# Substitutions in a nanobody against the ACT domain-containing protein ACR

Target, the malvid protein ACR or possibly one domain of it: MYAYFCCRVVIDNNACEDATVIQVDSVNKHGILLEVVQVLTDMNLTITKAYISFDGGWFMVVYNVVDNDGNKIRDKEVMDYIQSES

Starting nanobody: QVQLQESGGGLVQPGGSLRLSCAASGLTDSILLDGWFRQAPGKEREFVAMIWVLINIQDYADSVKGRFTISRDNGKNTVYLQMDSLKPEDTAVYYCAALSDDDDDYDPNDLYNSWGQGTQVTVSS

Backbone model:
Amino acid sequence: MYAYFCCRVVIDNNACEDATVIQVDSVNKHGILLEVVQVLTDMNLTITKAYISFDGGWFMVVYNVVDNDGNKIRDKEVMDYIQSES
Amino acid sequence: QVQLQESGGGLVQPGGSLRLSCAASGLTDSILLDGWFRQAPGKEREFVAMIWVLINIQDYADSVKGRFTISRDNGKNTVYLQMDSLKPEDTAVYYCAALSDDDDDYDPNDLYNSWGQGTQVTVSS
Repeated sequence: MYAYFCCRVVIDNNACEDATVIQVDSVNKHGILLEVVQVLTDMNLTITKAYISFDGGWFMVVYNVVDNDGNKIRDKEVMDYIQSES
Repeated sequence: QVQLQESGGGLVQPGGSLRLSCAASGLTDSILLDGWFRQAPGKEREFVAMIWVLINIQDYADSVKGRFTISRDNGKNTVYLQMDSLKPEDTAVYYCAALSDDDDDYDPNDLYNSWGQGTQVTVSS
């Protein structure tokens, strides 16, 4: 059963030394490119790098994200919010 | 619907510079991504650079990093590719591309849904 924004979100604090890596997979172009960015911005997070790929109707975006101090996201409530709102 | 038109190509000597422009018209407020690609004779079209309009993040092919710069003038809906330190290997037809937020037209094999007709860049002594 899928919501409008059928996104798969994986948050990984071990993939990059200086940033939290957020991988999003979706068929929903609008959701992955606009709404995920809005969620991250609303949480006062900064996207420092992004990689976009597209294969067989699926978008995959990898975001490198830091908080206002330039640190990885460590707050479980923030990570849960990102995952639930995406 | 977005229409794209490239300009600025030409003949230049190795080590020279060119600036390509890609003017967008139509439903330009819906553009999410802009990109540059190139195709040399007998080769597949390859990625050169992209800019994510909303968050102003750029990415480049390894072969052009440090030499090429993509930028966008949001007021003119125009994307630029500044090409410096040009090499003969950069000779190609350069295409601009855009991804617009259009719910009706998905091609499952193509990220970008609007393409220009191309502009020739020739780097030769």

The target site combined helical residues (Lys29, His30, Leu33, Leu34, Val37), a stretch of strand from Ile47 to Phe54, and the nearby Phe59 and Tyr63. The nanobody's CDR1 and CDR2 loops met the hydrophobic middle of this surface, while CDR3 reached Lys29, His30 and the two phenylalanines.

All structures and binding outcomes here came from prediction, and none was tested experimentally. Each design was made from, and compared with, the best one so far, called the template. Residues are numbered sequentially along each chain, without an antibody numbering scheme.

## Trp52 to Tyr

Trp52, in the binder's CDR2, lay against target Leu33, Val37, Ala50, Ile52, Val61 and Tyr63. With Tyr in its place, the modelled interaction got stronger, and this design became the template. The smaller ring kept those contacts except Val61, and gained hydrogen bonds to target Tyr63 and the backbone of target Leu33. A better fit, the new bonds or both may have helped.

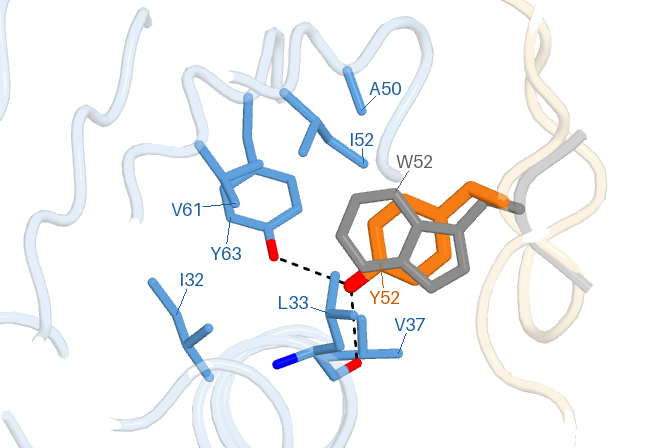
Trp52 to Tyr near target Leu33, Ile52 and Tyr63, with the old side chain gray, the new one orange and target residues blue. Only one of the repeated predictions is pictured each time, with dashes for its possible hydrogen bonds; the text goes by what most predictions agree on, which may be fewer bonds.

## Tyr52 to Phe, Gln58 to Pro and Pro108 to Tyr

Binder Tyr52 held the hydrogen bonds just described, Gln58 had no consistent target contact, and Pro108 in CDR3 bonded backbone to backbone with target Gly57. Substituting all three gave a design that ranked higher and was carried forward.

Phe52 rested on target Leu33, Ala50, Tyr51 and Ile52, Tyr108 met target Val27, and Pro58 made no lasting contact. Binder Leu33 and Met50 let go of target Ile52. The hydroxyl at 52 was evidently dispensable here, although no single substitution could be credited.

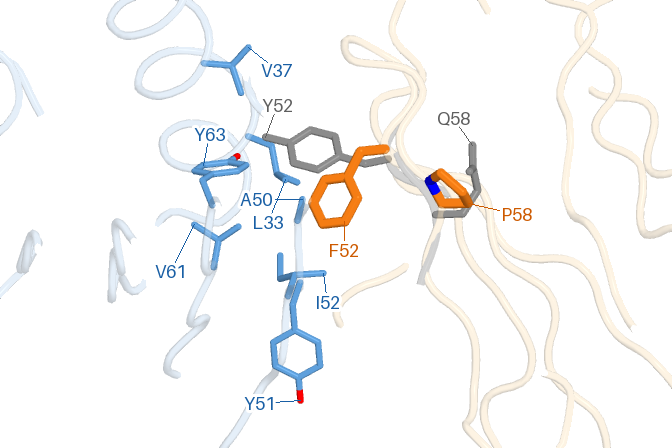
Tyr52 to Phe and Gln58 to Pro, with target Leu33, Ala50, Tyr51 and Ile52.

## Asp59 to Lys, Asp107 to Phe and Tyr108 to Asn

Binder Asp59 grazed target Ala50 and Tyr51, Asp107 lay at the margin of target Lys29 and Phe59, and Tyr108 leaned on target Val27. The modelled interaction became much weaker, and no reliable binding position emerged. Lost negative charge near target Lys29 was one possible cause among several.

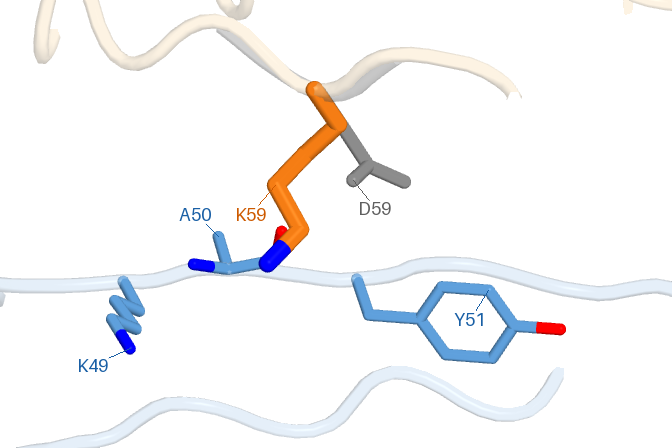
Asp59 to Lys, overlaid on the template's pose beside target Lys49, Ala50 and Tyr51.

## Leu32 to Phe and Asp59 to Pro

Leu32 in CDR1 sat against target Leu33 and Leu34, while binder Asp59 only skimmed the target strand. This pair of substitutions was expected to reduce affinity sharply. The complex could not be modelled with confidence. Phe may have crowded the helix, or Pro may have distorted the binder's backbone.

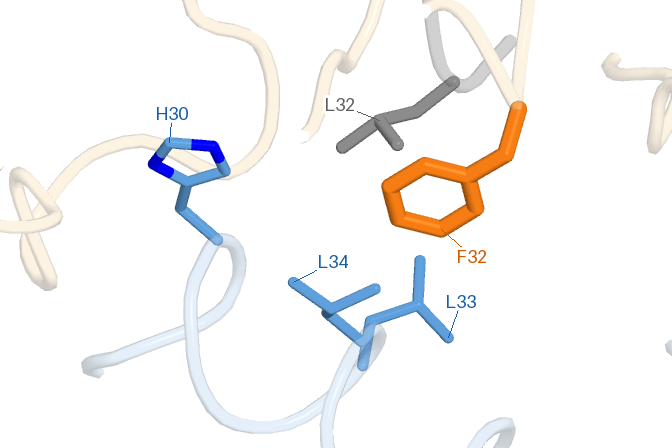
Leu32 to Phe beside target His30, Leu33 and Leu34.

## Phe52 to Tyr and Tyr108 to Gln

Binder Phe52 contacted target Leu33, Ala50, Tyr51 and Ile52, and Tyr108 contacted target Val27. The design ranked far lower than the template.

Tyr52 lost target Tyr51 and now hydrogen-bonded to the backbone of target Ile52, while Gln108 merely brushed target Phe54. Since Tyr52 had served well earlier, its value may depend on its surroundings, or the polar residue at 108 may have been responsible.

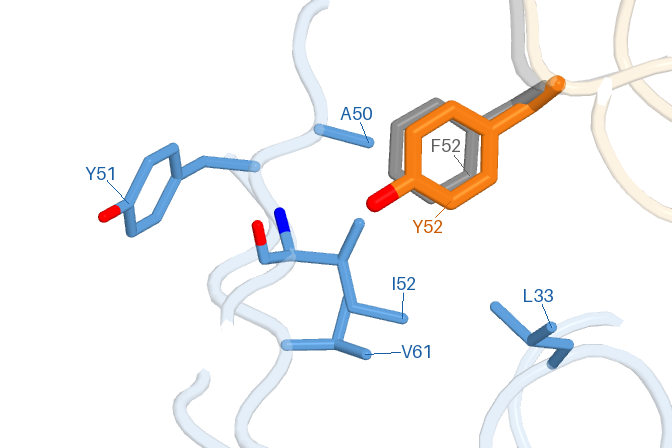
Phe52 to Tyr among target Leu33, Ala50, Tyr51 and Ile52.

## Phe52 to Ala, Ile55 to Val and Asp105 to Tyr

Binder Phe52 spanned the target's helix and strand, Ile55 touched target Ile47, and Asp105 formed a salt bridge with target Lys29. Replacing them greatly weakened the modelled interaction and left the binder's placement uncertain. Trimming hydrophobic side chains in CDR2 plausibly left a gap, though the lost charge could also have contributed.

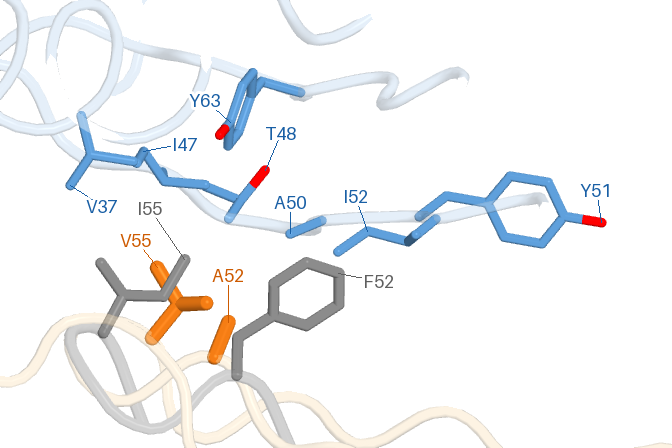
Phe52 to Ala and Ile55 to Val, with target Val37, Ile47, Ala50 and Ile52.

## Tyr108 to Ile and Asp110 to Gln

In CDR3, Tyr108 lay on target Val27, and Asp110 made a backbone hydrogen bond with target Lys29. The ranking was essentially unchanged, so the template stayed.

Ile108 lightly touched target Val27, Phe54, Gly57 and Phe59. Gln110 kept the hydrogen bond, as a backbone contact need not depend on the side chain. Neither the ring nor the charge seemed essential here.

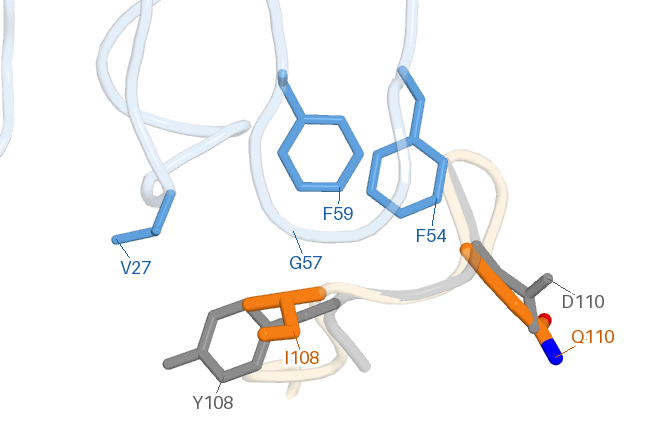
Tyr108 to Ile and Asp110 to Gln, with target Val27, Phe54, Gly57 and Phe59.

## Ile55 to Tyr and Ile57 to Gln

Both CDR2 isoleucines touched target Ile47, and Ile57 also ran along target Thr48 and Lys49. This design ranked far lower, with no dependable model of the complex. Exchanging compact hydrophobic side chains for a bulky ring and a polar amide may have spoiled the fit along the strand.

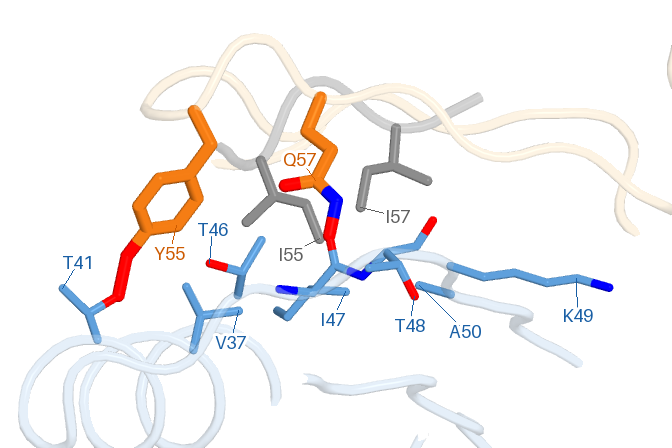
Ile55 to Tyr and Ile57 to Gln beside target Val37, Ile47, Thr48 and Lys49.

## Phe52 to Met and Asn109 to Tyr

Binder Phe52 lay between target Leu33 and the strand, while Asn109 just reached target Phe54. A large reduction in affinity was predicted.

Met52 traded the ring's partners for target Tyr63, and Tyr109 remained peripheral. Binder Leu32 and Leu33 lost their hold on the target helix. The flexible Met may have supported CDR1 poorly, although its effect was not isolated here.

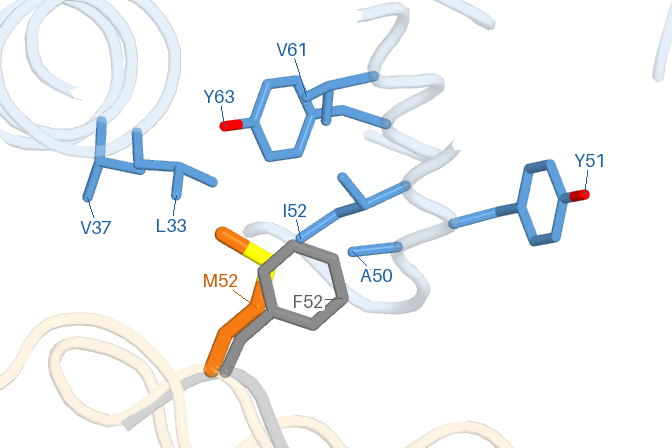
Phe52 to Met among target Leu33, Ala50, Ile52 and Tyr63.

## Asp59 to Leu, Ser100 to His and Asp102 to Asn

All three binder residues made only glancing contacts, Asp59 with target Ala50 and Tyr51, and the others with target His30. The modelled interaction got much weaker, and the binder could not be placed reliably. Such light contacts did not explain the loss. Every design replacing Asp59 had fared badly, but always with other substitutions present.

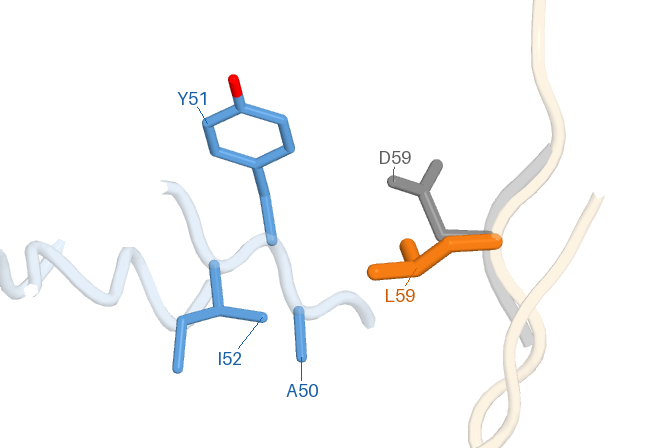
Asp59 to Leu, overlaid on the template's pose near target Ala50, Tyr51 and Ile52.

## Ile55 to Tyr

Binder Ile55, which rested on target Ile47, was now substituted alone. The design ranked far lower and yielded no trustworthy pose. Tyr55 was therefore enough to account for the earlier result with Gln57, probably because its ring was too large for the space beside the target's helix and strand.

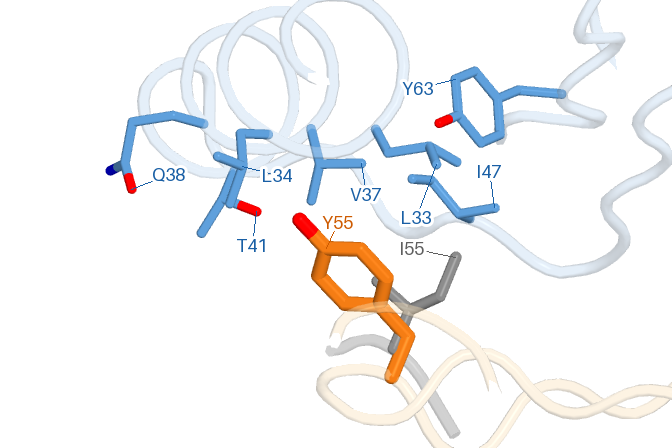
Ile55 to Tyr, overlaid on the template's pose near target Val37, Ile47 and Tyr63.

## Leu54 to Gln and Asp105 to Ser

Binder Leu54 made faint contact with target Leu33 and Leu34, and Asp105 was salt-bridged to target Lys29. Together, the substitutions were expected to enhance affinity, and the design became the template.

Gln54 settled against target Leu34, while Ser105 had no regular partner. Binder Leu32 gained contact with target Lys29, binder Leu33 with target Ile52, and Asp101 with target His30. This resettling may have outweighed the loss of the salt bridge and of backbone bonds from binder Asp110 and Leu111 to target Lys29.

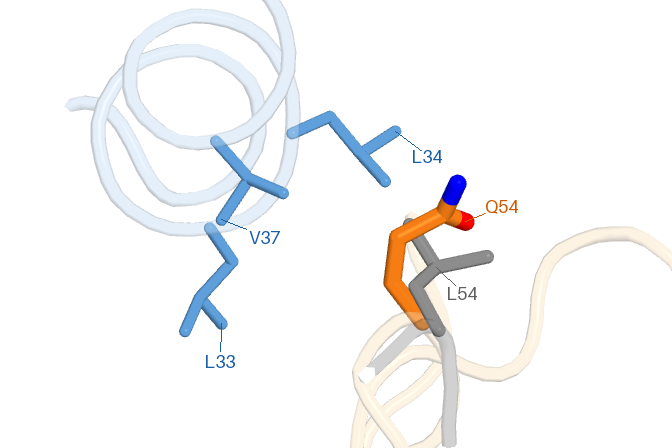
Leu54 to Gln beside target Leu33, Leu34 and Val37.

## Leu33 to Ile

The binder's Leu33, in CDR1, touched target Leu33 and Ile52. Changing it to its isomer made the modelled interaction much weaker.

Ile33 kept only target Ile52, and binder Leu32 and Phe52 also lost contact with target Leu33. Ile branches closer to the backbone than Leu does, which may have shifted this hydrophobic cluster.

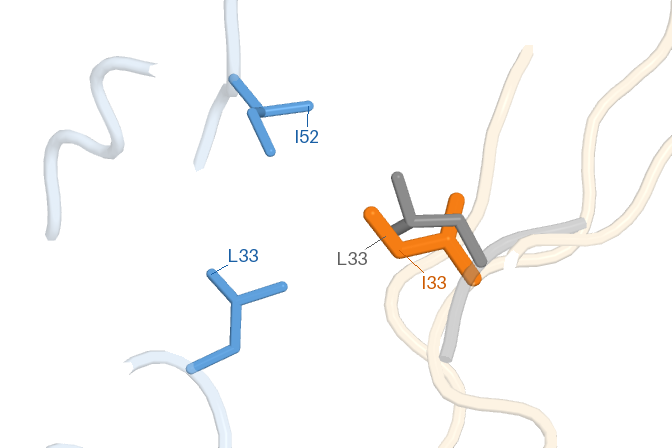
Binder Leu33 to Ile, with target Leu33 and Ile52.

## Phe52 to Met

Binder Phe52 still contacted target Leu33, Ala50, Tyr51 and Ile52. On its own, Met at this position ranked far lower.

It reached only target Ala50 and Tyr63, and binder Leu33 again parted from target Leu33. A flat, rigid ring seemed to fill this space in a way that a flexible hydrophobic chain could not.

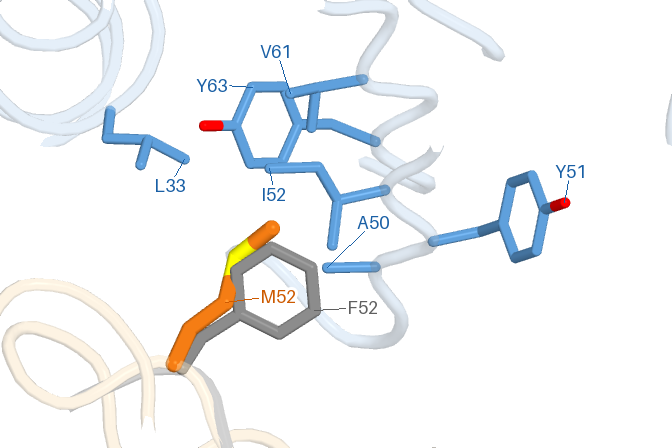
Phe52 to Met, with target Leu33, Ala50, Tyr51, Ile52 and Tyr63.

## Ser100 to Asp and Tyr106 to Asp

In the template's CDR3, Ser100 grazed target Lys29, and Tyr106 had no persistent target contact. The modelled interaction got stronger, and both substitutions were kept.

Asp106 formed a salt bridge with target Lys29, and Asp100 made a backbone hydrogen bond with it. Binder Asp103 also paired with that lysine, and Tyr108 bonded to the backbone of target Gly56. Added negative charge probably suited the positive side chain, though the two substitutions were not tested separately.

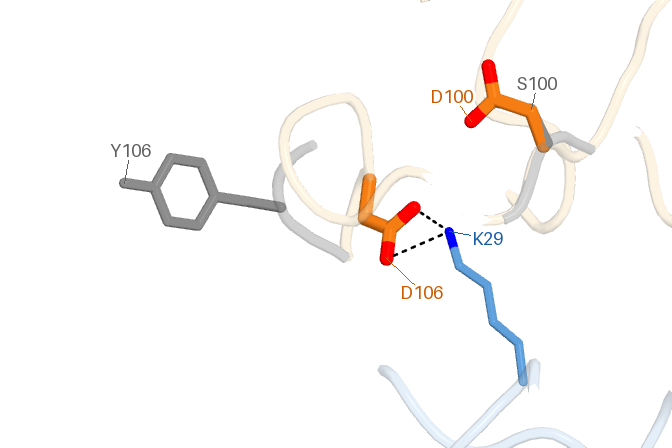
Ser100 to Asp and Tyr106 to Asp around target Lys29.

## Asp110 to Phe and Leu111 to Val

Binder Asp110 lay at the edge of target Phe54, while Leu111 nestled against target Ile52, Phe54 and Phe59. Affinity was expected to fall steeply, and no convincing complex was obtained. Val may have been too short for that hydrophobic patch, or Phe110 may have disturbed the loop.

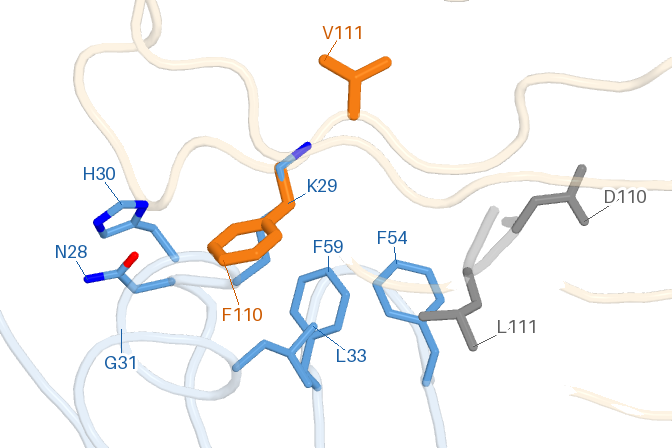
Asp110 to Phe and Leu111 to Val, overlaid on the template's pose near target Lys29, Phe54 and Phe59.

## Leu33 to Ile and Leu111 to Phe

Binder Leu33 touched target Leu33 and Ile52, and Leu111 covered target Ile52, Phe54 and Phe59. The combination ranked far lower than the template.

Both new residues kept those partners, but binder Leu32 and Asp103 lost target Lys29, and Gln54 lost target Leu34. Ile33 had already been costly alone, so Phe111 could not be blamed, although it did not rescue the design.

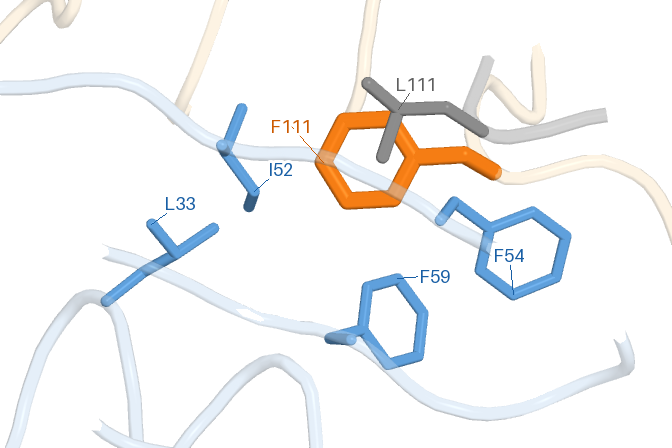
Leu111 to Phe beside target Leu33, Ile52, Phe54 and Phe59.

## The best design and what the target favored

The template that introduced Asp100 and Asp106 was the best overall. It ranked far higher than the starting nanobody and had a confidently predicted interface. It also carried Phe52, Gln54, Pro58, Ser105 and Tyr108.

Final sequence: QVQLQESGGGLVQPGGSLRLSCAASGLTDSILLDGWFRQAPGKEREFVAMIFVQINIPDYADSVKGRFTISRDNGKNTVYLQMDSLKPEDTAVYYCAALDDDDDSDDYNDLYNSWGQGTQVTVSS

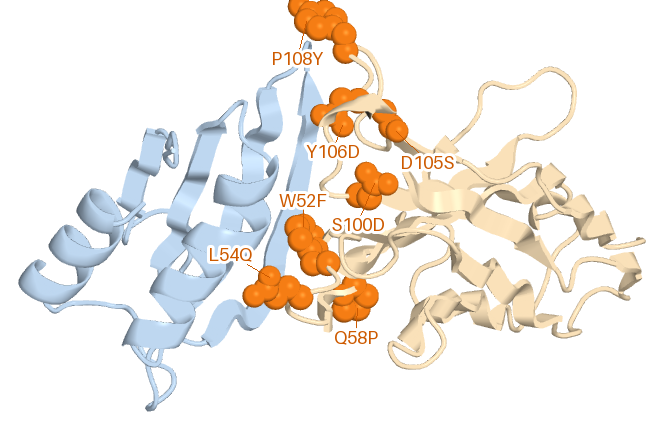
The final complex, with the target pale blue, the binder pale orange and side chains differing from the start as orange spheres.

The predictions favored a closely fitted hydrophobic center. Binder position 52 preferred an aromatic ring against target Leu33, Ala50 and Ile52: Tyr outranked Trp, and Phe served in the best design. Around it, binder Leu32 and Leu33 covered the target helix, Gln54 met target Leu34 and Val37, Ile55 and Ile57 flanked target Ile47, and Leu111 lay on target Ile52, Phe54 and Phe59.

Beside this center, the predictions favored an acidic CDR3, with Asp103 and Asp106 pairing with target Lys29, Asp100 and Asp102 making backbone hydrogen bonds with it, and Asp101 bonding to target His30. Placement appeared to matter, since Asp105 could be given up.

The clearest substitutions to avoid were Ile at binder position 33, Met at 52 and Tyr at 55, each predicted to weaken binding greatly by itself. Replacing binder Leu32, Ile57, Asp59 or Leu111 was disfavored only in combinations, so the case for keeping them was less certain.